# Designing a nanobody against a VapC family toxin

The site on this type II toxin-antitoxin VapC family toxin, from Alphaproteobacteria, poses a mixed chemical problem. Its strands and loops set aromatic and aliphatic side chains among acidic and basic ones, so a binder must cover hydrophobic surface while giving nearby charges suitable partners. All structures and binding effects here are computational predictions, not experimental measurements.

Target: MITISFDSQQLHDDCVNLQRAEQLFGSISAEALVTFLSDAAAFENAGELIEFLDGQVGINFDDSLFVAIGSEYRAALVVVGRRFLRDANDRIVWDSVTRLKLVEISRLP

Starting nanobody: EVQLVESGGGLVQPGGSLRLSCAASGFTFRDYWMYWVRQAPGKGLEWVSEISTSGSLTKYPQSVRGRFTISRDNAKNTLYLQMNSLRPEDTAVYYCAKENGGGFFYINNLELLVRGQGTLVTVSS

This is the structural model for those sequences.
């Protein structure tokens, strides 16, 4: 199962409290955020999550993930911990990733 | 029109320091992840650093980790790279780069970043 931690207590509270999320991001994006967090926790690993999200996720140069949250926001997540693998090209084996940290919610550019 | 104007490059001896600046205009700077990339003579582009919109996340490849520090001032629309303990292999044109807009496509190609014209850093005795 995937575990999502948060970069700060404030970010955690902003994302997991629906009333707070609605106040900050609007009701549509707040529902999308709660849905993402719930869905992510249901997958075995990040490889399955990325496949599920398809065109709603991007992988940055340093293997951080950008995930669309509704039409106006995105979440940035990074791999944490030491229990993941890299392949012969030093790229993350996403099926081995079970721990992510949400580091930022920002407006889509 | 998006504009990124790098400055602060020059000739420096090994072990020296330089601070690069990038003045950004034509977009809402605080909404974008920003990057430094470099191109050594005869080589392809190499990612050097990244910084999230607020500056809360910074990342570096192993080649520069511990020596380079990216920062941003969103009030001044300015990106910085502090380079310490410079080595001859750091010689390159350094580019300020903006993430490409348009959402959620897979970002694995440095050529897709919007870059300025660059500033030359030469590390030599």
């Amino acid at each position: 199962m995937i575990t999502i931690s948060f970069d700060s207590q404030q970010l955690h509270d902003d994302c997991v409290n629906l009333q707070r999320a609605e106040q900050l991001f609007g009701s549509i994006s707040a529902e999308a955020l709660v849905t993402f967090l719930s869905d992510a926790a249901a997958f075995e690993n990040a490889g399955e999550l990325i496949e599920f999200l398809d065109g709603q996720v991007g992988i940055n140069f340093d293997d951080s993930l950008f995930v669309a949250i509704g039409s106006e926001y995105r979440a940035a997540l990074v791999v944490v911990g030491r229990r993941f693998l890299r392949d012969a090209n030093d790229r993350i084996v996403w099926d081995s990733v079970t721990r992510l940290k949400l580091v930022e919610i920002s407006r889509l550019p | 029109e998006v504009q990124l104007v790098e400055s602060g490059g020059g000739l420096v001896q090994p072990g020296g320091s330089l601070r690069l600046s990038c003045a950004a205009s034509g977009f809402t700077f605080r909404d974008y992840w920003m990057y430094w990339v470099r191109q050594a003579p005869g080589k392809g582009l190499e990612w050097v650093s990244e910084i999230s919109t607020s500056g809360s996340l910074t990342k570096y490849p192993q080649s520069v980790r511990g020596r380079f520090t990216i920062s941003r001032d969103n009030a001044k629309n300015t990106l910085y790279l502090q380079m310490n303990s410079l080595r001859p292999e750091d010689t390159a044109v350094y580019y300020c780069a903006k993430e490409n807009g348009g959402g959620f496509f897979y970002i694995n190609n440095l050529e897709l970043l919007v870059r300025g014209q660059g500033t030359l850093v030469t590390v030599s005795s």

Numbering is sequential along each chain, with no antibody scheme. In the starting model, binder Y35, W47, I107, L110 and L113 gather around target F61, and binder W33 lies against target F66 and A76. The binder's CDR2 loop hydrogen-bonds to target E104, while its K59 and E99 form salt bridges with target D62 and R74, respectively. Each mutant is made from the running best, initially this design, and compared with it. All changes are in the binder.

Mutant 1. W33L with T53K is strongly disfavored by the calculation. Both original residues hydrogen-bond to target E104, and the mutant has no reliable placement. Leucine lacks tryptophan's broad ring and NH donor, a plausible cost, though either change could be responsible.

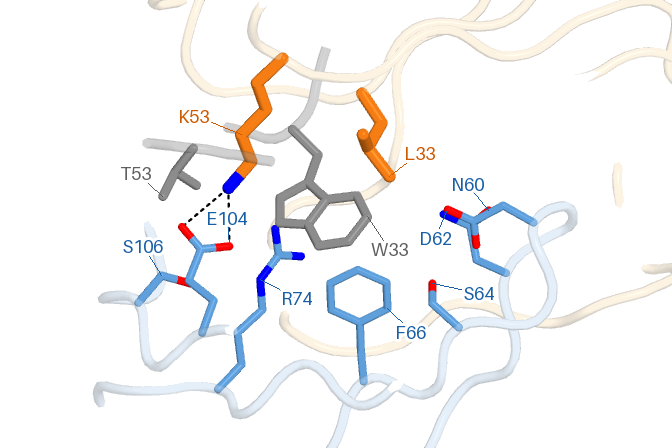
W33L and T53K near target F66 and E104, with old side chains gray, new ones orange and target residues blue. These views use one predicted model apiece and draw its polar contacts as dashes; only those that persist from model to model count as bonds in the text.

Mutant 2. With W33T, E50K, S52R and L113A, the modelled interface deteriorates sharply. The replaced residues reach target F66, N60, E104 and F61, respectively. Much of the site is disturbed at once, and no dependable pose remains to interpret.

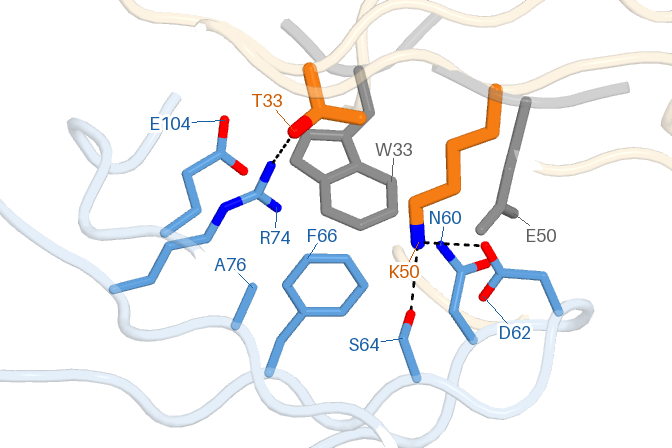
E50K and W33T near target N60, D62 and F66.

Mutant 3. T53P with S54F is favored and becomes the running best. P53 gives up threonine's hydrogen bonds to target E104 and rests on S106. F54 keeps its backbone bond to E104 and lies against both residues. Binder S56 gains bonds to E104 as W33 loses one, and binder D31 gains a backbone bond to target R74. The new packing and bonds may outweigh the losses.

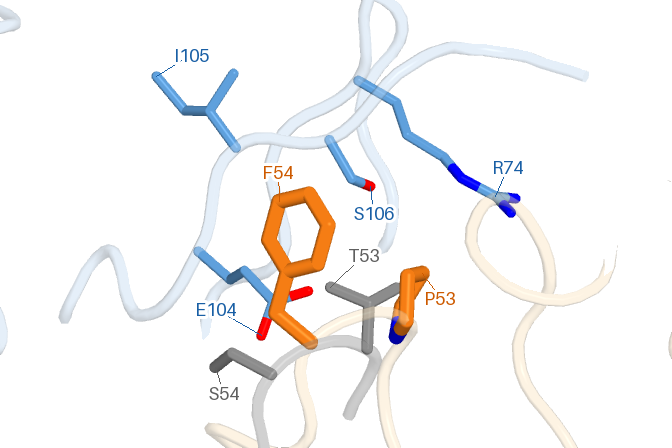
T53P and S54F beside target E104 and S106.

Mutant 4. The calculation strongly disfavors S56D with L57I, leaving the binding geometry uncertain. S56 hydrogen-bonds to target E104, and L57 touches target V78 and V103. Aspartate would put one acid beside another, although isoleucine's different branching may also matter.

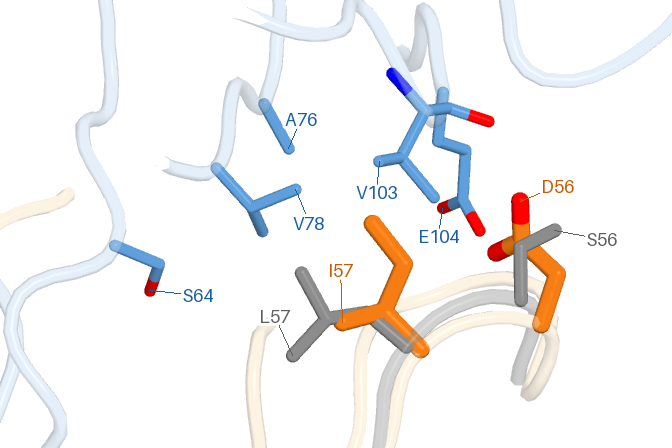
L57I and S56D, overlaid on the earlier pose, near target V78, V103 and E104.

Mutant 5. E50Q and P53T make the modelled interface much worse. E50 hydrogen-bonds to target N60 and S64, and P53 meets target S106. Glutamine can still hydrogen-bond and threonine is the starting residue, so these contacts do not readily explain why no clear pose emerges.

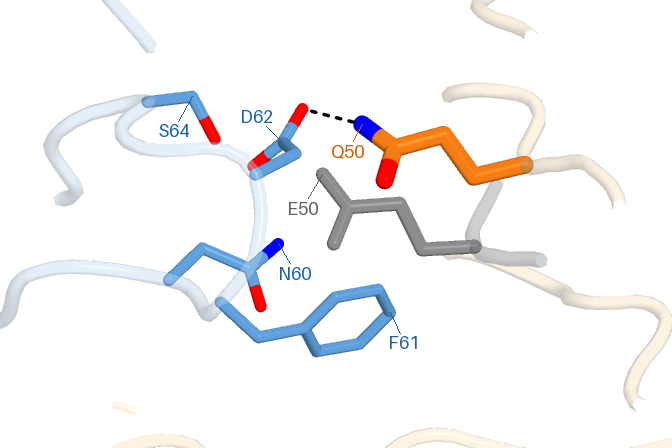
E50Q beside target N60, D62 and S64.

Mutant 6. P53M with S56L is heavily disfavored, and the model cannot place it confidently. Leucine cannot reproduce serine's side-chain bond to target E104, and losing the proline against target S106 may loosen the loop.

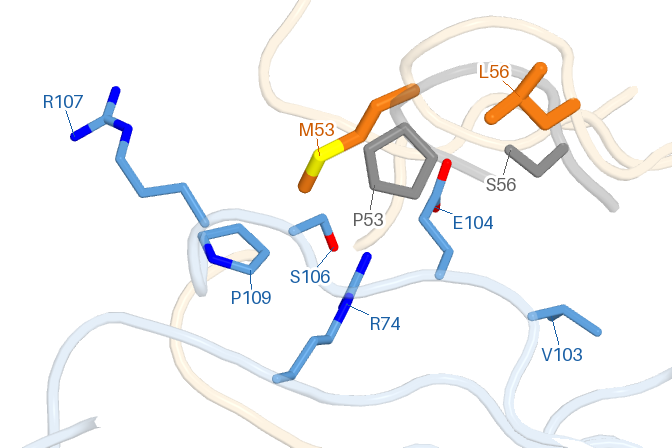
P53M and S56L near target V103, E104 and S106.

Mutant 7. With Y106K and E111A, the modelled interface improves, and both changes are carried forward. Neither original residue contacts the target steadily. K106 only grazes target G58 and I59, and A111 has no lasting contact, so the contacts leave this gain unexplained.

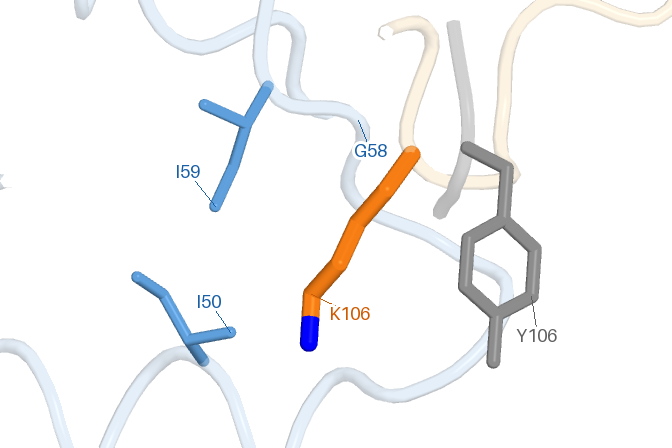
Y106K near target G58 and I59.

Mutant 8. D31I with W33R is strongly disfavored by the calculation. D31 makes a backbone bond to target R74, while W33 covers target F66 and A76. No trustworthy pose results, possibly because arginine brings charge onto that hydrophobic patch.

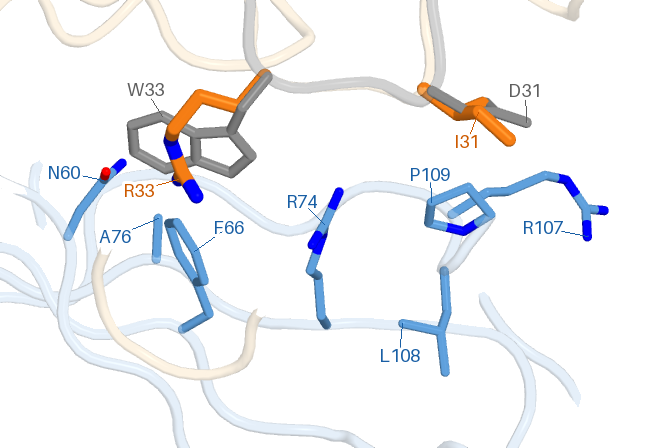
W33R and D31I, overlaid on the earlier pose, near target F66, R74 and A76.

Mutant 9. Combining D31Y, Y32F, F105Y and L110F makes the modelled interface deteriorate greatly. The original residues meet target R74, P109, V57 and F61, respectively, with F105 touching only lightly. Three changes look conservative, yet the pose becomes unreliable, and no single cause can be assigned.

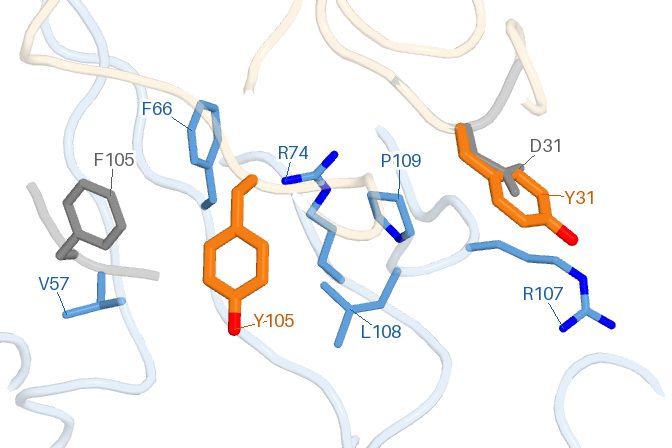
F105Y and D31Y, overlaid on the earlier pose, near target V57, R74 and R107.

Mutant 10. E99D with F105L fares far worse in the calculation and has no well-defined placement. Aspartate keeps the charge of E99 but is one carbon shorter, which may strain the salt bridge to target R74. The light contact of F105 with target V57 and G58 is also at stake.

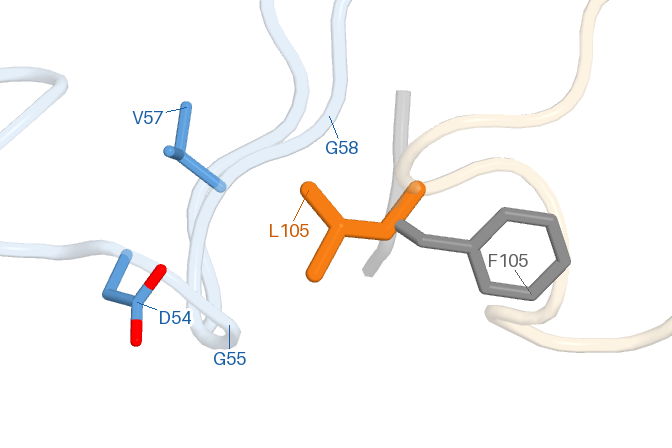
F105L, overlaid on the earlier pose, near target V57 and G58.

Mutant 11. W33P, Y35R, E50Y and E99D together are strongly disfavored, with no credible pose. The replaced residues supply packing against target F66 and F61, hydrogen bonds to N60 and S64, and the bridge to R74. Several losses probably compound.

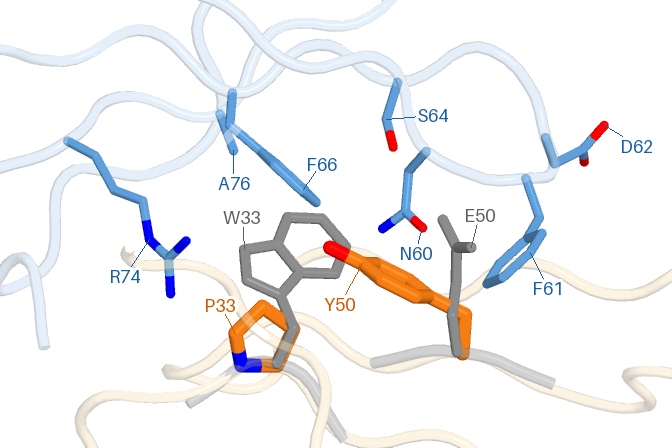
E50Y and W33P, overlaid on the earlier pose, near target N60, S64 and F66.

Mutant 12. E50R alone is favored by the calculation and joins the running best. Arginine keeps the hydrogen bond to target S64 and adds a salt bridge to target D62. Charge complementarity is the likely benefit, apparently outweighing lost contacts from binder W33, Y35 and W47 to target A76, N60 and D62, respectively. Mutant 2 also puts a positive charge here, but its other changes obscure the effect.

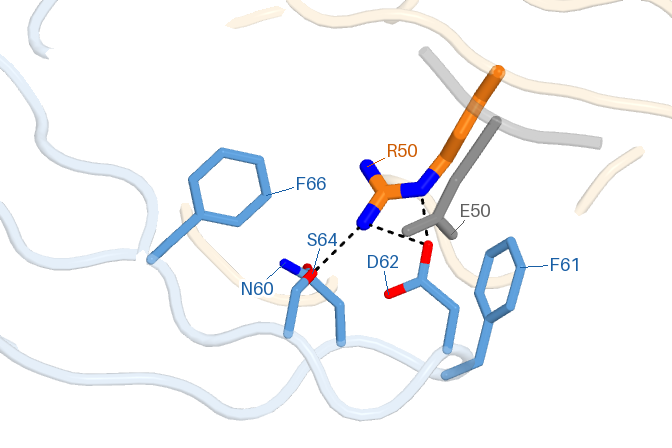
E50R beside target D62 and S64.

Mutant 13. With E99D and N108L, the modelled interface deteriorates severely and the pose is uncertain. N108 only brushes target F61, whereas E99 pairs with target R74. Suspicion again falls on the shorter acid, although E99D has not been tested alone.

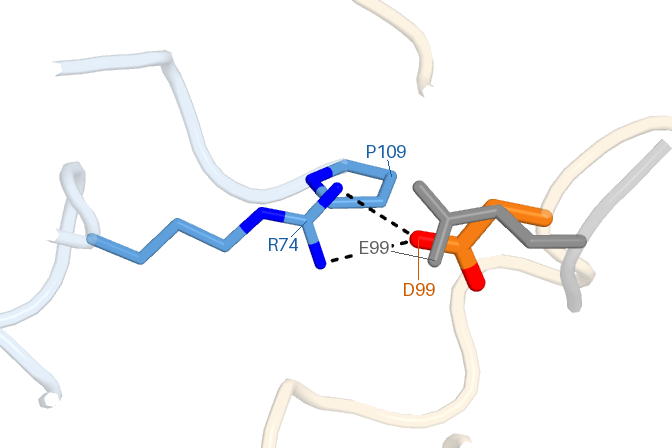
E99D near target R74 and P109.

Mutant 14. D31W with Y32E is heavily disfavored. In the running best, D31 now also forms a salt bridge to target R107, and Y32 leans on target P109. Removing both that acid and that ring may explain the lack of a convincing pose.

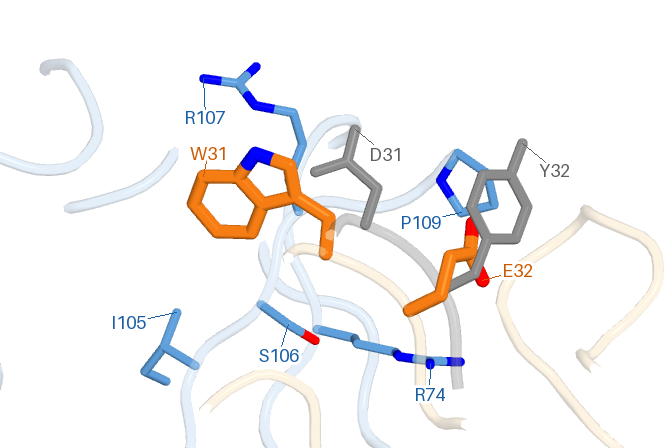
D31W and Y32E near target R74, R107 and P109.

Mutant 15. R50E and F54S, both returns to starting residues, are strongly disfavored by the calculation. They remove the positive partner of target D62 and the ring against target E104 and S106. The placement becomes unreliable although the starting design accommodates both residues, suggesting that their effects depend on the surrounding sequence.

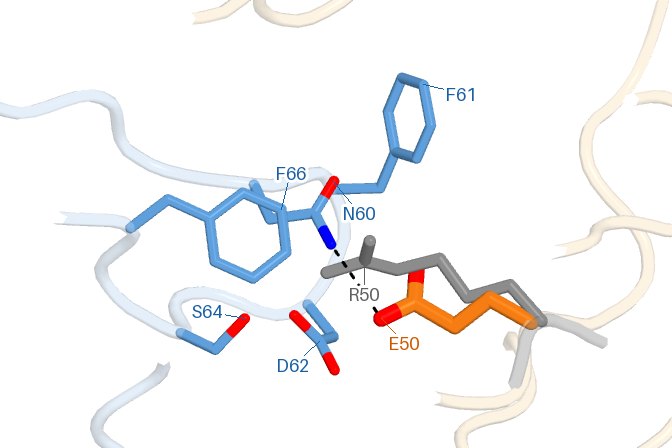
R50E beside target D62 and S64.

Mutant 16. With F105Y alone, the modelled interface deteriorates sharply. Phenylalanine lightly touches target I59 and N60, whereas tyrosine settles against target G58. The added hydroxyl may be awkward to accommodate, but this small shift in contacts does not explain so large a loss.

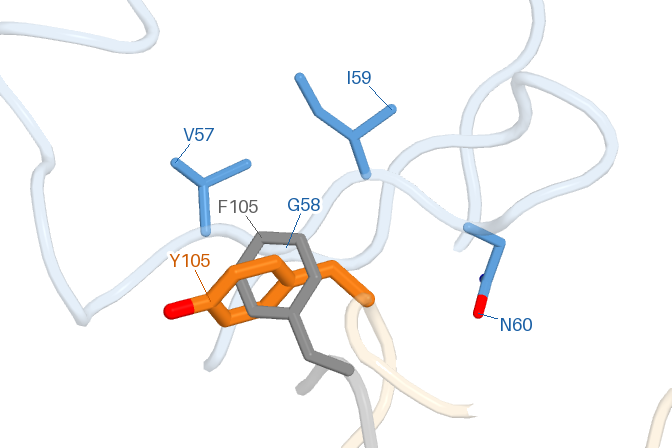
F105Y near target G58, I59 and N60.

Mutant 17. With F105M, I107A, N108I and N109D, the modelled interface improves greatly, giving a new running best. M105 makes a backbone hydrogen bond to target N60 and a backbone-to-backbone bond with F61, against which it also packs. I108 and binder R50 now press on F61, while A107 scarcely reaches it, and position 109 still has no steady contact. Flexible methionine may let CDR3 fit the target backbone more closely, but the credit belongs to the whole set.

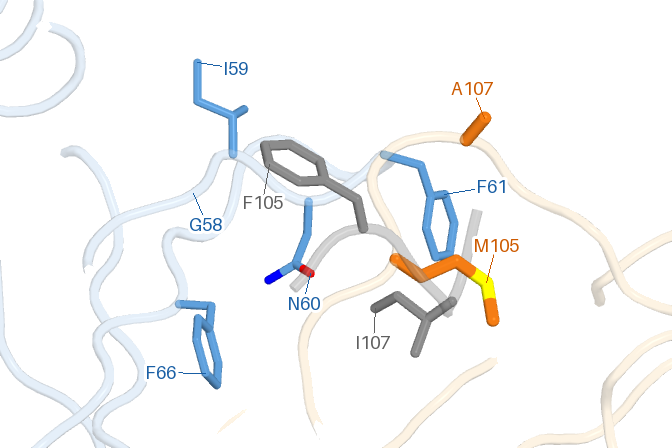
F105M and I107A near target N60 and F61.

Mutant 18. D31R with G55H is strongly disfavored, and the running best stands. D31 and G55 make backbone bonds to target R74 and E104, respectively, and the mutant yields no dependable pose. Arginine may be repelled by target R74 and R107, while histidine may distort a turn suited to glycine.

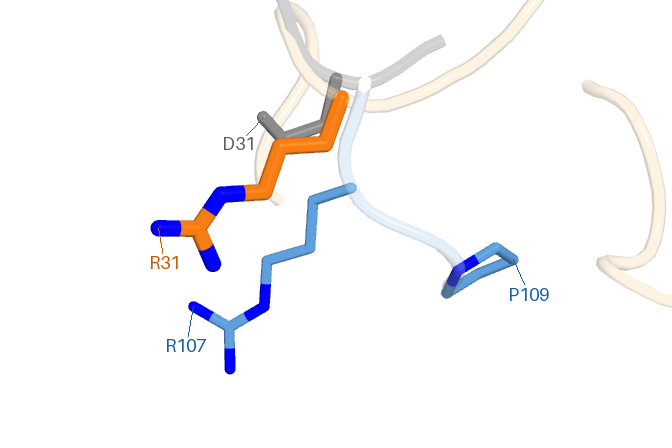
D31R near target R107 and P109.

The overall best is mutant 17, which the calculation favors far above the start. It carries E50R, T53P, S54F, F105M, Y106K, I107A, N108I, N109D and E111A.

Final nanobody: EVQLVESGGGLVQPGGSLRLSCAASGFTFRDYWMYWVRQAPGKGLEWVSRISPFGSLTKYPQSVRGRFTISRDNAKNTLYLQMNSLRPEDTAVYYCAKENGGGFMKAIDLALLVRGQGTLVTVSS

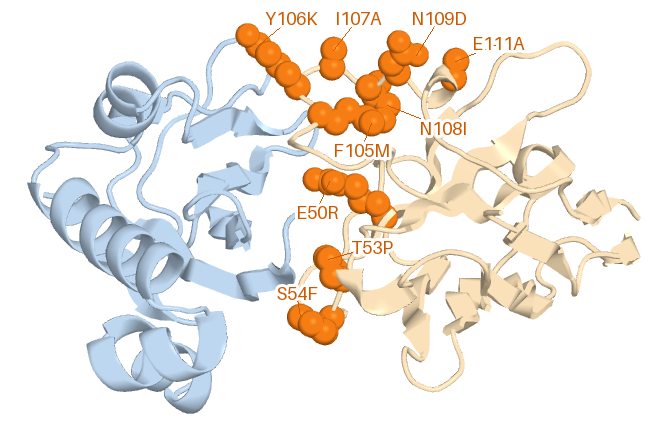
The final complex, with the target pale blue, the binder pale orange and side chains that differ from the start as orange spheres.

The predictions favor a binder that surrounds target F61 with aromatic and aliphatic side chains, here Y35, W47, M105 and I108. In CDR3, position 105 adds backbone hydrogen bonds, and F104 covers target G58, I59 and F66. Beside this patch, arginine at binder position 50 suits target D62 and S64, the only gain traced to a single change.

Around target E104, the predictions favor small hydroxyl-bearing side chains at binder positions 52 and 56 and backbone bonds from 54 to 56, with P53 and F54 against target S106. Binder E99 and D31 offer acids near target R74 and R107, while binder Y32 and L57 cover target P109 and V78.

The clearest change to avoid is tyrosine at 105, disfavored on its own. Shortening E99, removing the S56 hydroxyl, and replacing D31, Y32, G55 or W33 are disfavored only in combinations, so those cautions are less certain, particularly for W33, which is not among the final contacts.